User: The target is a gamma-glutamylcyclotransferase family protein from Methylophaga, and the binder is a nanobody. Where do they meet?

Target: MNNKYLFVYGTLMHNSEHPMHQVLQAHSEFVCHGRIRAQLYQIHDYPGAVLSNMADDEVHGEVYRLATPSVLAQLDDFEECSAAFPEPREYRRQTVEVTVSGGKSISAWAYIYNHPVDPNKRIVNGRFQLKSWQ

Starting nanobody: QVQLVESGGGLVQAGGSLRLSCVVSGSIPSKYVMGWYRQAPGKQRELVAAILSTGTQFYVDSVKGRFTISKDNAKKTVYLQMNSLKPEDTADYFCNLVNRYTTEGSVWGQGTQVTVSS

Here is the predicted structure of the unmutated complex.
Amino acid sequence: MNNKYLFVYGTLMHNSEHPMHQVLQAHSEFVCHGRIRAQLYQIHDYPGAVLSNMADDEVHGEVYRLATPSVLAQLDDFEECSAAFPEPREYRRQTVEVTVSGGKSISAWAYIYNHPVDPNKRIVNGRFQLKSWQ
Amino acid sequence: QVQLVESGGGLVQAGGSLRLSCVVSGSIPSKYVMGWYRQAPGKQRELVAAILSTGTQFYVDSVKGRFTISKDNAKKTVYLQMNSLKPEDTADYFCNLVNRYTTEGSVWGQGTQVTVSS
């Protein structure tokens, strides 16, 4: 895989003071905002996106271009989806189509949630905020 | 309450070594990131190294190969071994503990000063 883009929609976004955003920032360049066709859910105090076929479903986030592709292995460990973690892993890293301004698309990696979700925990506007949903 | 206490700073000559310790008191979340940050006079606090609860390590490029972050779970302590120190490493060094996915409830220590003379 020669995909060098990563789409993030939670803790790794640029407004986070989380050290893992700083890890991402040190190994990448912010490209743009975008969205994917997905539903967003609150999982405890963090988000999970589940891909959707429904045209109106969207999850908003940010696209980064990775300068150091090896950072993906560290991010996989952070997302608990590397080979060191038991199946089924909570997130799965997979390629998604990110819609950006002007109707253009970018193929990017994303961490897609891979466990059952609670329909009552859906974040309807598709935008994760660092403060927990109350 | 969780508290962080740093120690191990001091004055050292360029090329020397120091080992910083960060002792955690209170309950540690099962999934966390602990980091070492530094702040030089007039500059923003910057991440230097981080370690996940799983043991995975991260370093910024300026310290790669010179600094090593590690942890001792039994002592609830995170270390920063700093080798081949340079004057530009002079700063206050701070330990930080956060939950894996959120900065709510993040904890900072008071810092320990490292001064590297030429």

Advisor: The target's site combines a largely nonpolar patch (P19, M20, V23, F78), the rings of H18, Y46 and Y91, and the acidic D45, D77, E79, E80 and E90. Every structure and outcome here is computed, not measured. Numbering runs sequentially along each chain, without an antibody scheme. Each trial mutates the best nanobody so far, called the template.

User: What do F58->I and T102->D do?

Advisor: The pair is predicted to bind worse. Binder F58 rests on target V23 and Q74, and binder T102 on target D45. The mutant has no reliable modelled position, so repulsion between the aspartates is only a guess.

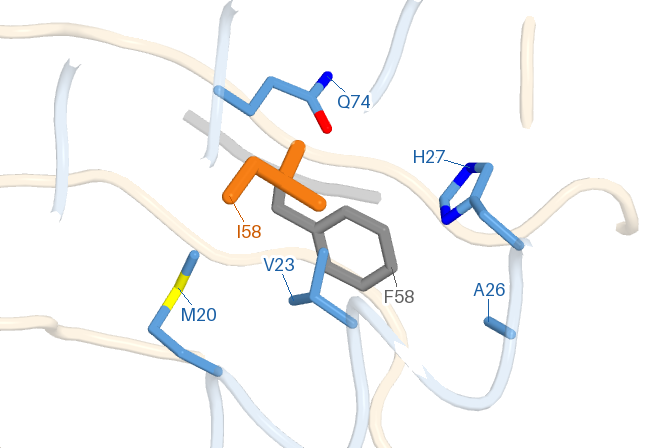
F58->I, with the old side chain gray, the new one orange, and target M20, V23 and Q74 blue. These views use one predicted model apiece and draw its polar contacts as dashes; only those that persist from model to model count as bonds in the text.

User: And L52->Y, in CDR2?

Advisor: Computed binding goes down sharply. The leucine lies against target F78. Tyrosine may be too bulky there, though the mutant's placement is too uncertain to tell.

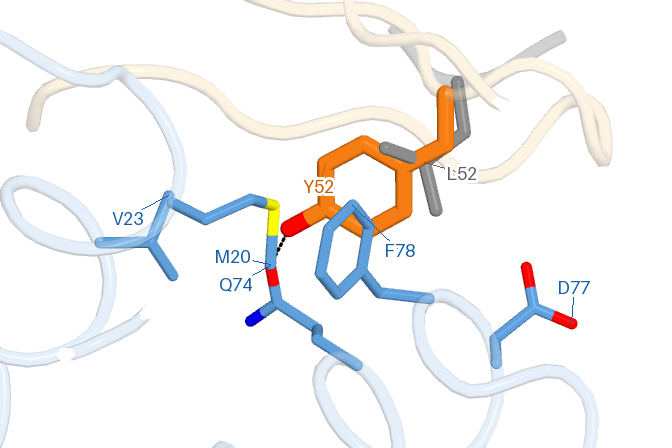
L52->Y with target M20, D77 and F78.

User: What about V33->N, in CDR1?

Advisor: It is expected to hurt badly. Valine touches target H18 and P19. No dependable arrangement emerges for asparagine, whose polar amide plausibly suits those rings poorly.

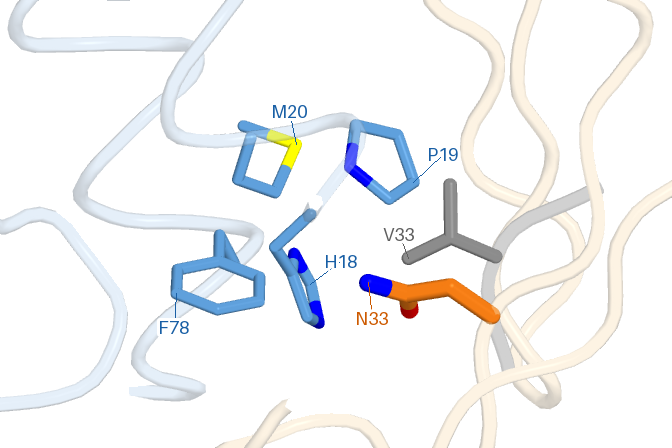
V33->N with target H18, P19, M20 and F78.

User: How do F58->V and R100->N fare?

Advisor: They underperform in silico. Binder R100 forms a salt bridge with target E80 and hydrogen bonds to the target backbone at F78 and E79. Asparagine loses these bonds, while valine only grazes target V23. Either loss could matter.

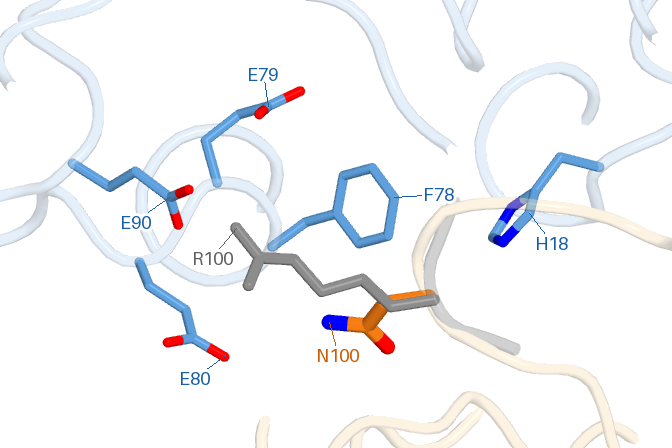
R100->N with target H18, F78, E79 and E80.

User: What happens with L52->G, T54->I and T103->V?

Advisor: They are predicted to destabilize the complex greatly. The original residues touch target F78, F85 and the E17/H18 pair, respectively. The mutant cannot be placed reliably, so its contacts offer no explanation.

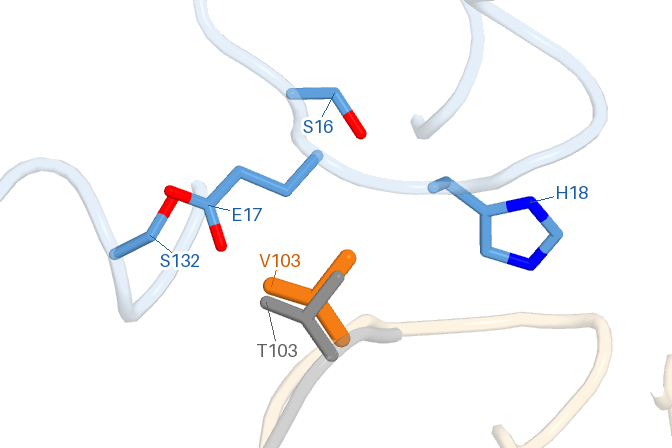
T103->V with target S16, E17 and H18.

User: And F58->L with R100->F?

Advisor: This design is predicted to bind much worse. Its geometry is uncertain, but phenylalanine cannot reproduce arginine's salt bridge to target E80. Leucine may also alter the fit against target V23 and Q74.

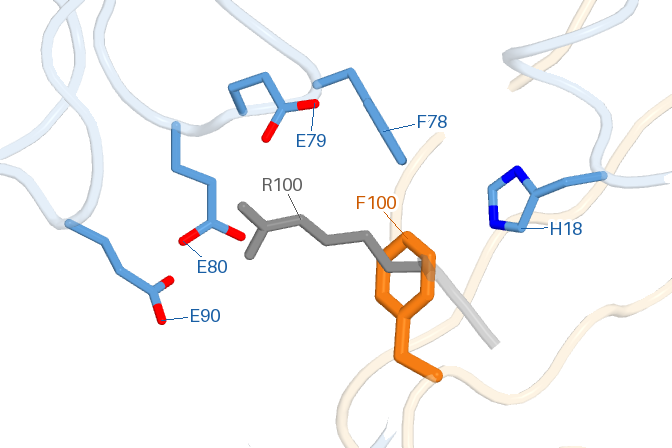
R100->F with target F78, E79, E80 and E90.

User: What do Y101->L and T102->H do in CDR3?

Advisor: Computed binding goes up, and this design replaces the start as the template. Leucine keeps the backbone hydrogen bond to target T11 and the contact with Y46, while also reaching target F78 and Y91. Where threonine simply touches target D45, histidine hydrogen bonds to it and meets target H44 and Y46. Broader packing may explain the gain, but neither mutation is tested alone here.

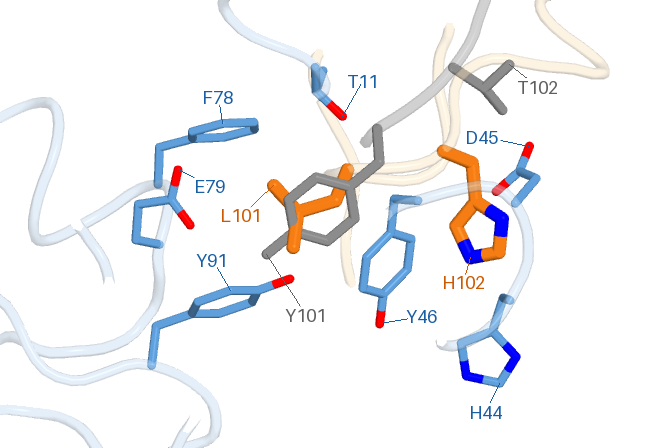
Y101->L and T102->H with target D45, Y46, F78 and Y91.

User: How about T54->R, Y59->Q and V98->Y?

Advisor: Together they are expected to hurt severely. Arginine loses threonine's hydrogen bond to target D77, despite its complementary charge. Glutamine gives up a faint contact with target H27, and the new tyrosine loses valine's contacts with target H18 and P19, keeping only W133.

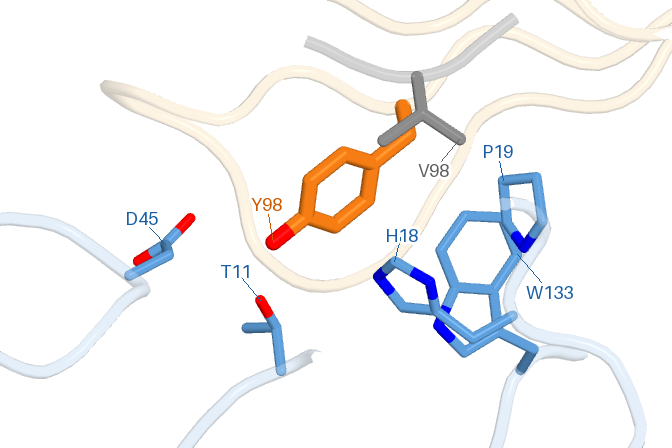
V98->Y with target H18, P19 and W133.

User: What does L101->K do?

Advisor: It is predicted to stabilize the complex and joins the template. Lysine retains leucine's contacts and adds a salt bridge to target E79, although binder E104 loses its pairing with target K131. Lysine's hydrocarbon stem probably suits the aromatic rings while delivering a positive charge to the acid.

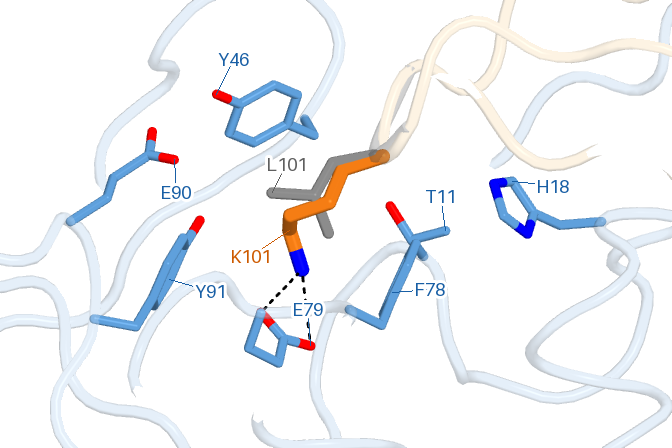
L101->K with target Y46, F78, E79 and Y91.

User: And the reversal H102->T?

Advisor: Computed binding is about unchanged, and the template keeps histidine. Threonine still hydrogen bonds to target D45 but leaves target H44 and Y46, suggesting that histidine's extra packing is dispensable.

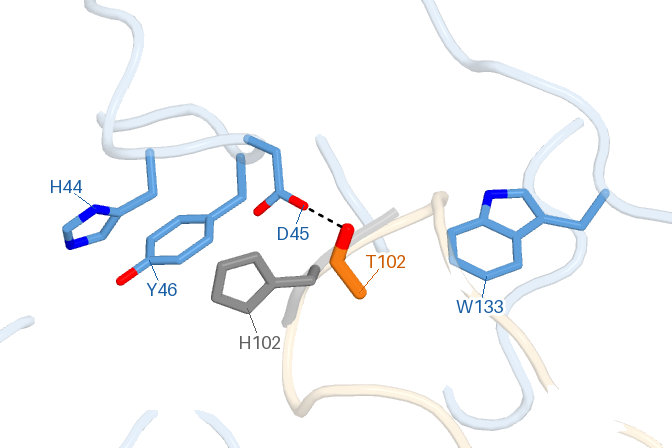
H102->T with target H44, D45 and Y46.

User: What about T54->I alone?

Advisor: It outperforms the template in silico and is carried forward. Isoleucine gives up a hydrogen bond to target D77 but still lies against it and reaches target F85. Nonpolar contact with that ring likely repays the lost bond. The earlier trio containing this mutation was thus a poor guide to its effect here.

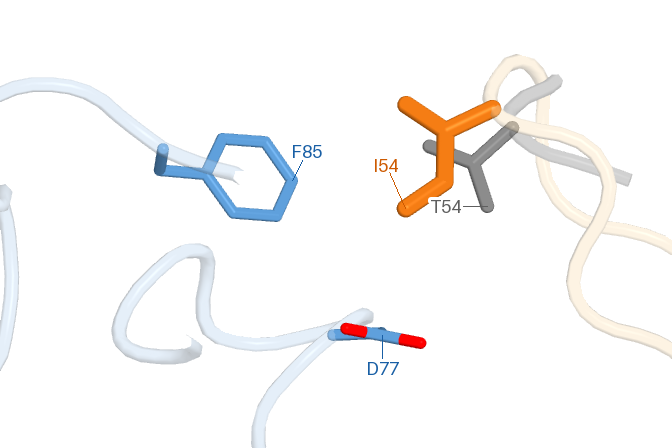
T54->I with target D77 and F85.

User: How do T56->K, V98->W and H102->T fare?

Advisor: Computed binding goes down steeply. Lysine trades threonine's packing and hydrogen bond at target D77 for a salt bridge. Tryptophan adds target E17 to valine's contacts, but binder V33 and I54 lose target M20 and D77, respectively. Since H102->T alone changes little, the two larger side chains are the likelier cause.

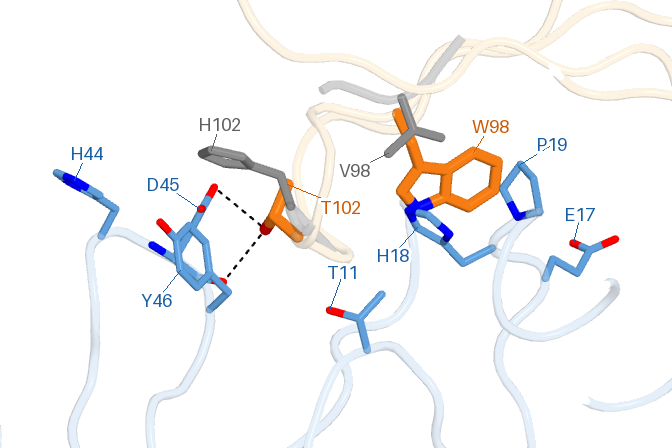
H102->T and V98->W with target H18, P19, D45 and Y46.

User: And I54->N, F58->N and R100->K?

Advisor: The trio underperforms by a wide margin in silico. Binder N54 loses target F85, and binder N58 loses target M20 while hydrogen bonding to Q74. Lysine keeps the salt bridge to target E80, but lacks arginine's bridge to target E90 and its bonds to the F78 and E79 backbone. Charge alone may not replace arginine's branched tip, though this trial cannot isolate that.

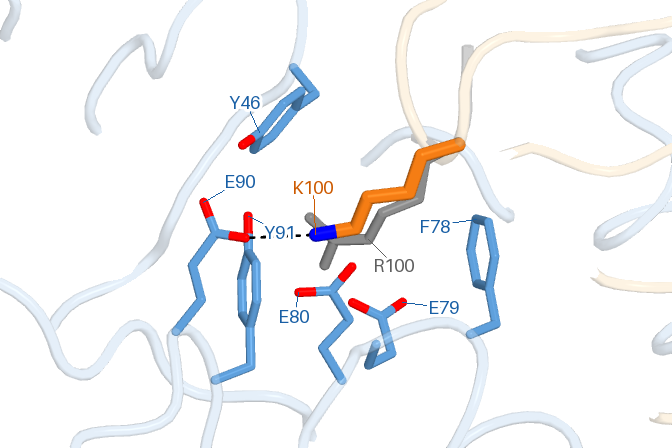
R100->K with target F78, E79, E80 and E90.

User: What does L52->D do?

Advisor: It is predicted to destabilize the complex strongly. Leucine sits against target D77 and F78, whereas aspartate makes no lasting contact, and binder T56 loses its hydrogen bond to target D77. A negative charge is probably unwelcome beside an acid and a nonpolar ring.

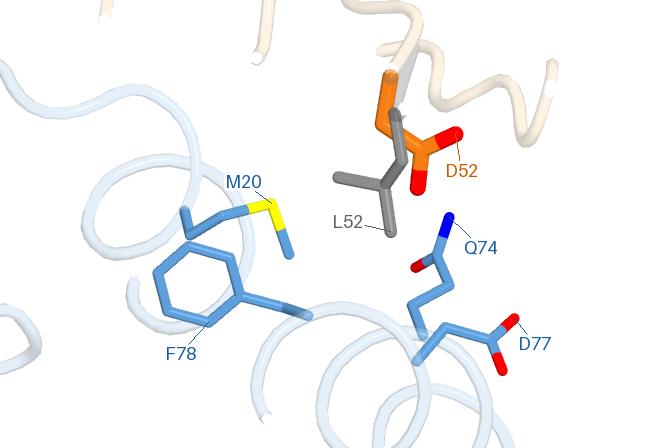
L52->D with target Q74, D77 and F78.

User: What about F58->I by itself?

Advisor: It is predicted to bind about as well, so the template stays. Isoleucine covers target M20, V23 and Q74 just as phenylalanine does, suggesting that no ring is needed.

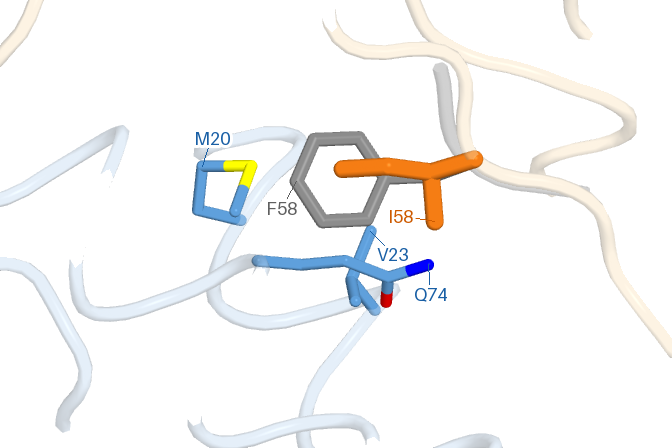
F58->I with target M20, V23 and Q74.

User: And V33->T with G105->S?

Advisor: These are expected to hurt. Threonine keeps target P19 and M20 and gains H18, but both it and binder R100 lose their packing against target F78. Serine drops glycine's glancing contact with target W133. As with asparagine, polarity at binder position 33 may be the cost, although serine could contribute.

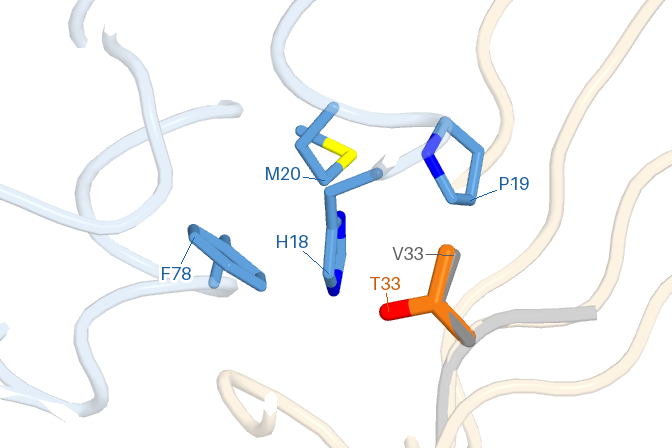
V33->T with target H18, P19, M20 and F78.

User: How does K101->T fare?

Advisor: The mutant is predicted to bind far worse. Threonine keeps target T11 and Y46 and hydrogen bonds to D45, but loses target F78, Y91 and the E79 salt bridge. It appears too short to reach them.

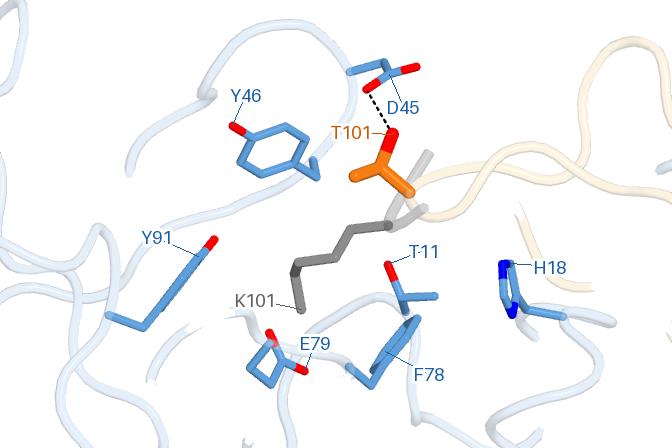
K101->T with target D45, Y46, F78, E79 and Y91.

User: What do F58->S, N96->F and H102->S do?

Advisor: They are expected to help, and all three enter the template. Binder S58 leaves target M20 but keeps V23 and hydrogen bonds to Q74. Binder F96 settles against target P19, which asparagine only brushes. Binder S102 sheds histidine's packing but preserves the hydrogen bond to target D45. Aromatic rings often pair well with proline, which may contribute, but the credit belongs to the set.

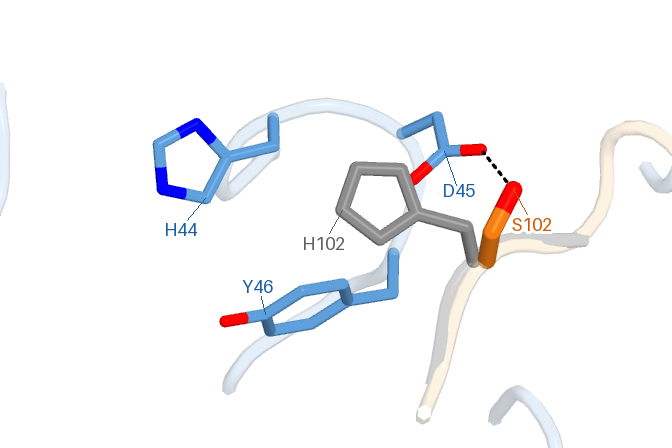
H102->S with target H44, D45 and Y46.

User: Which design is best overall?

Advisor: The current template, which is predicted to bind far better than the start, with a confidently modelled interface. It carries T54->I, F58->S, N96->F, Y101->K and T102->S.

Final nanobody: QVQLVESGGGLVQAGGSLRLSCVVSGSIPSKYVMGWYRQAPGKQRELVAAILSIGTQSYVDSVKGRFTISKDNAKKTVYLQMNSLKPEDTADYFCFLVNRKSTEGSVWGQGTQVTVSS

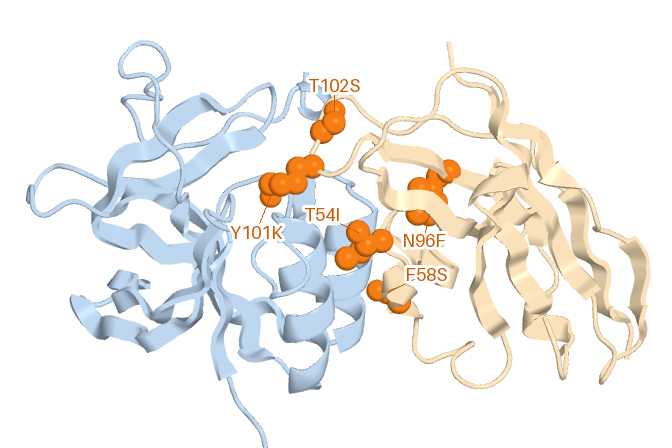
The final complex, with the target pale blue, the binder pale orange and side chains that differ from the start as orange spheres.

User: What does this target want from a binder?

Advisor: The predictions favor long, positive side chains in CDR3. Binder R100 engages target E80, E90 and nearby backbone, while binder K101 passes the target's aromatic rings to reach E79. Single mutations support the lysine, whereas the case for arginine rests on combined ones.

They also favor nonpolar contacts: binder V33 and L52 around target F78, binder I54 at target F85, and binder V98 and possibly F96 at target P19. Binder position 58 is more tolerant, and position 102 accepts histidine, threonine or serine, each hydrogen bonding to target D45.

The predictions argue against polar residues at binder position 33, tyrosine or aspartate at 52, and a short side chain at 101. Less directly, they discourage large aromatics at 98 and replacing R100. Positive charge is no general remedy on this acidic site: the designs adding it at binder position 54 or 56 are predicted to bind much worse. It appears to help where the side chain reaches an acid while preserving the packing around it.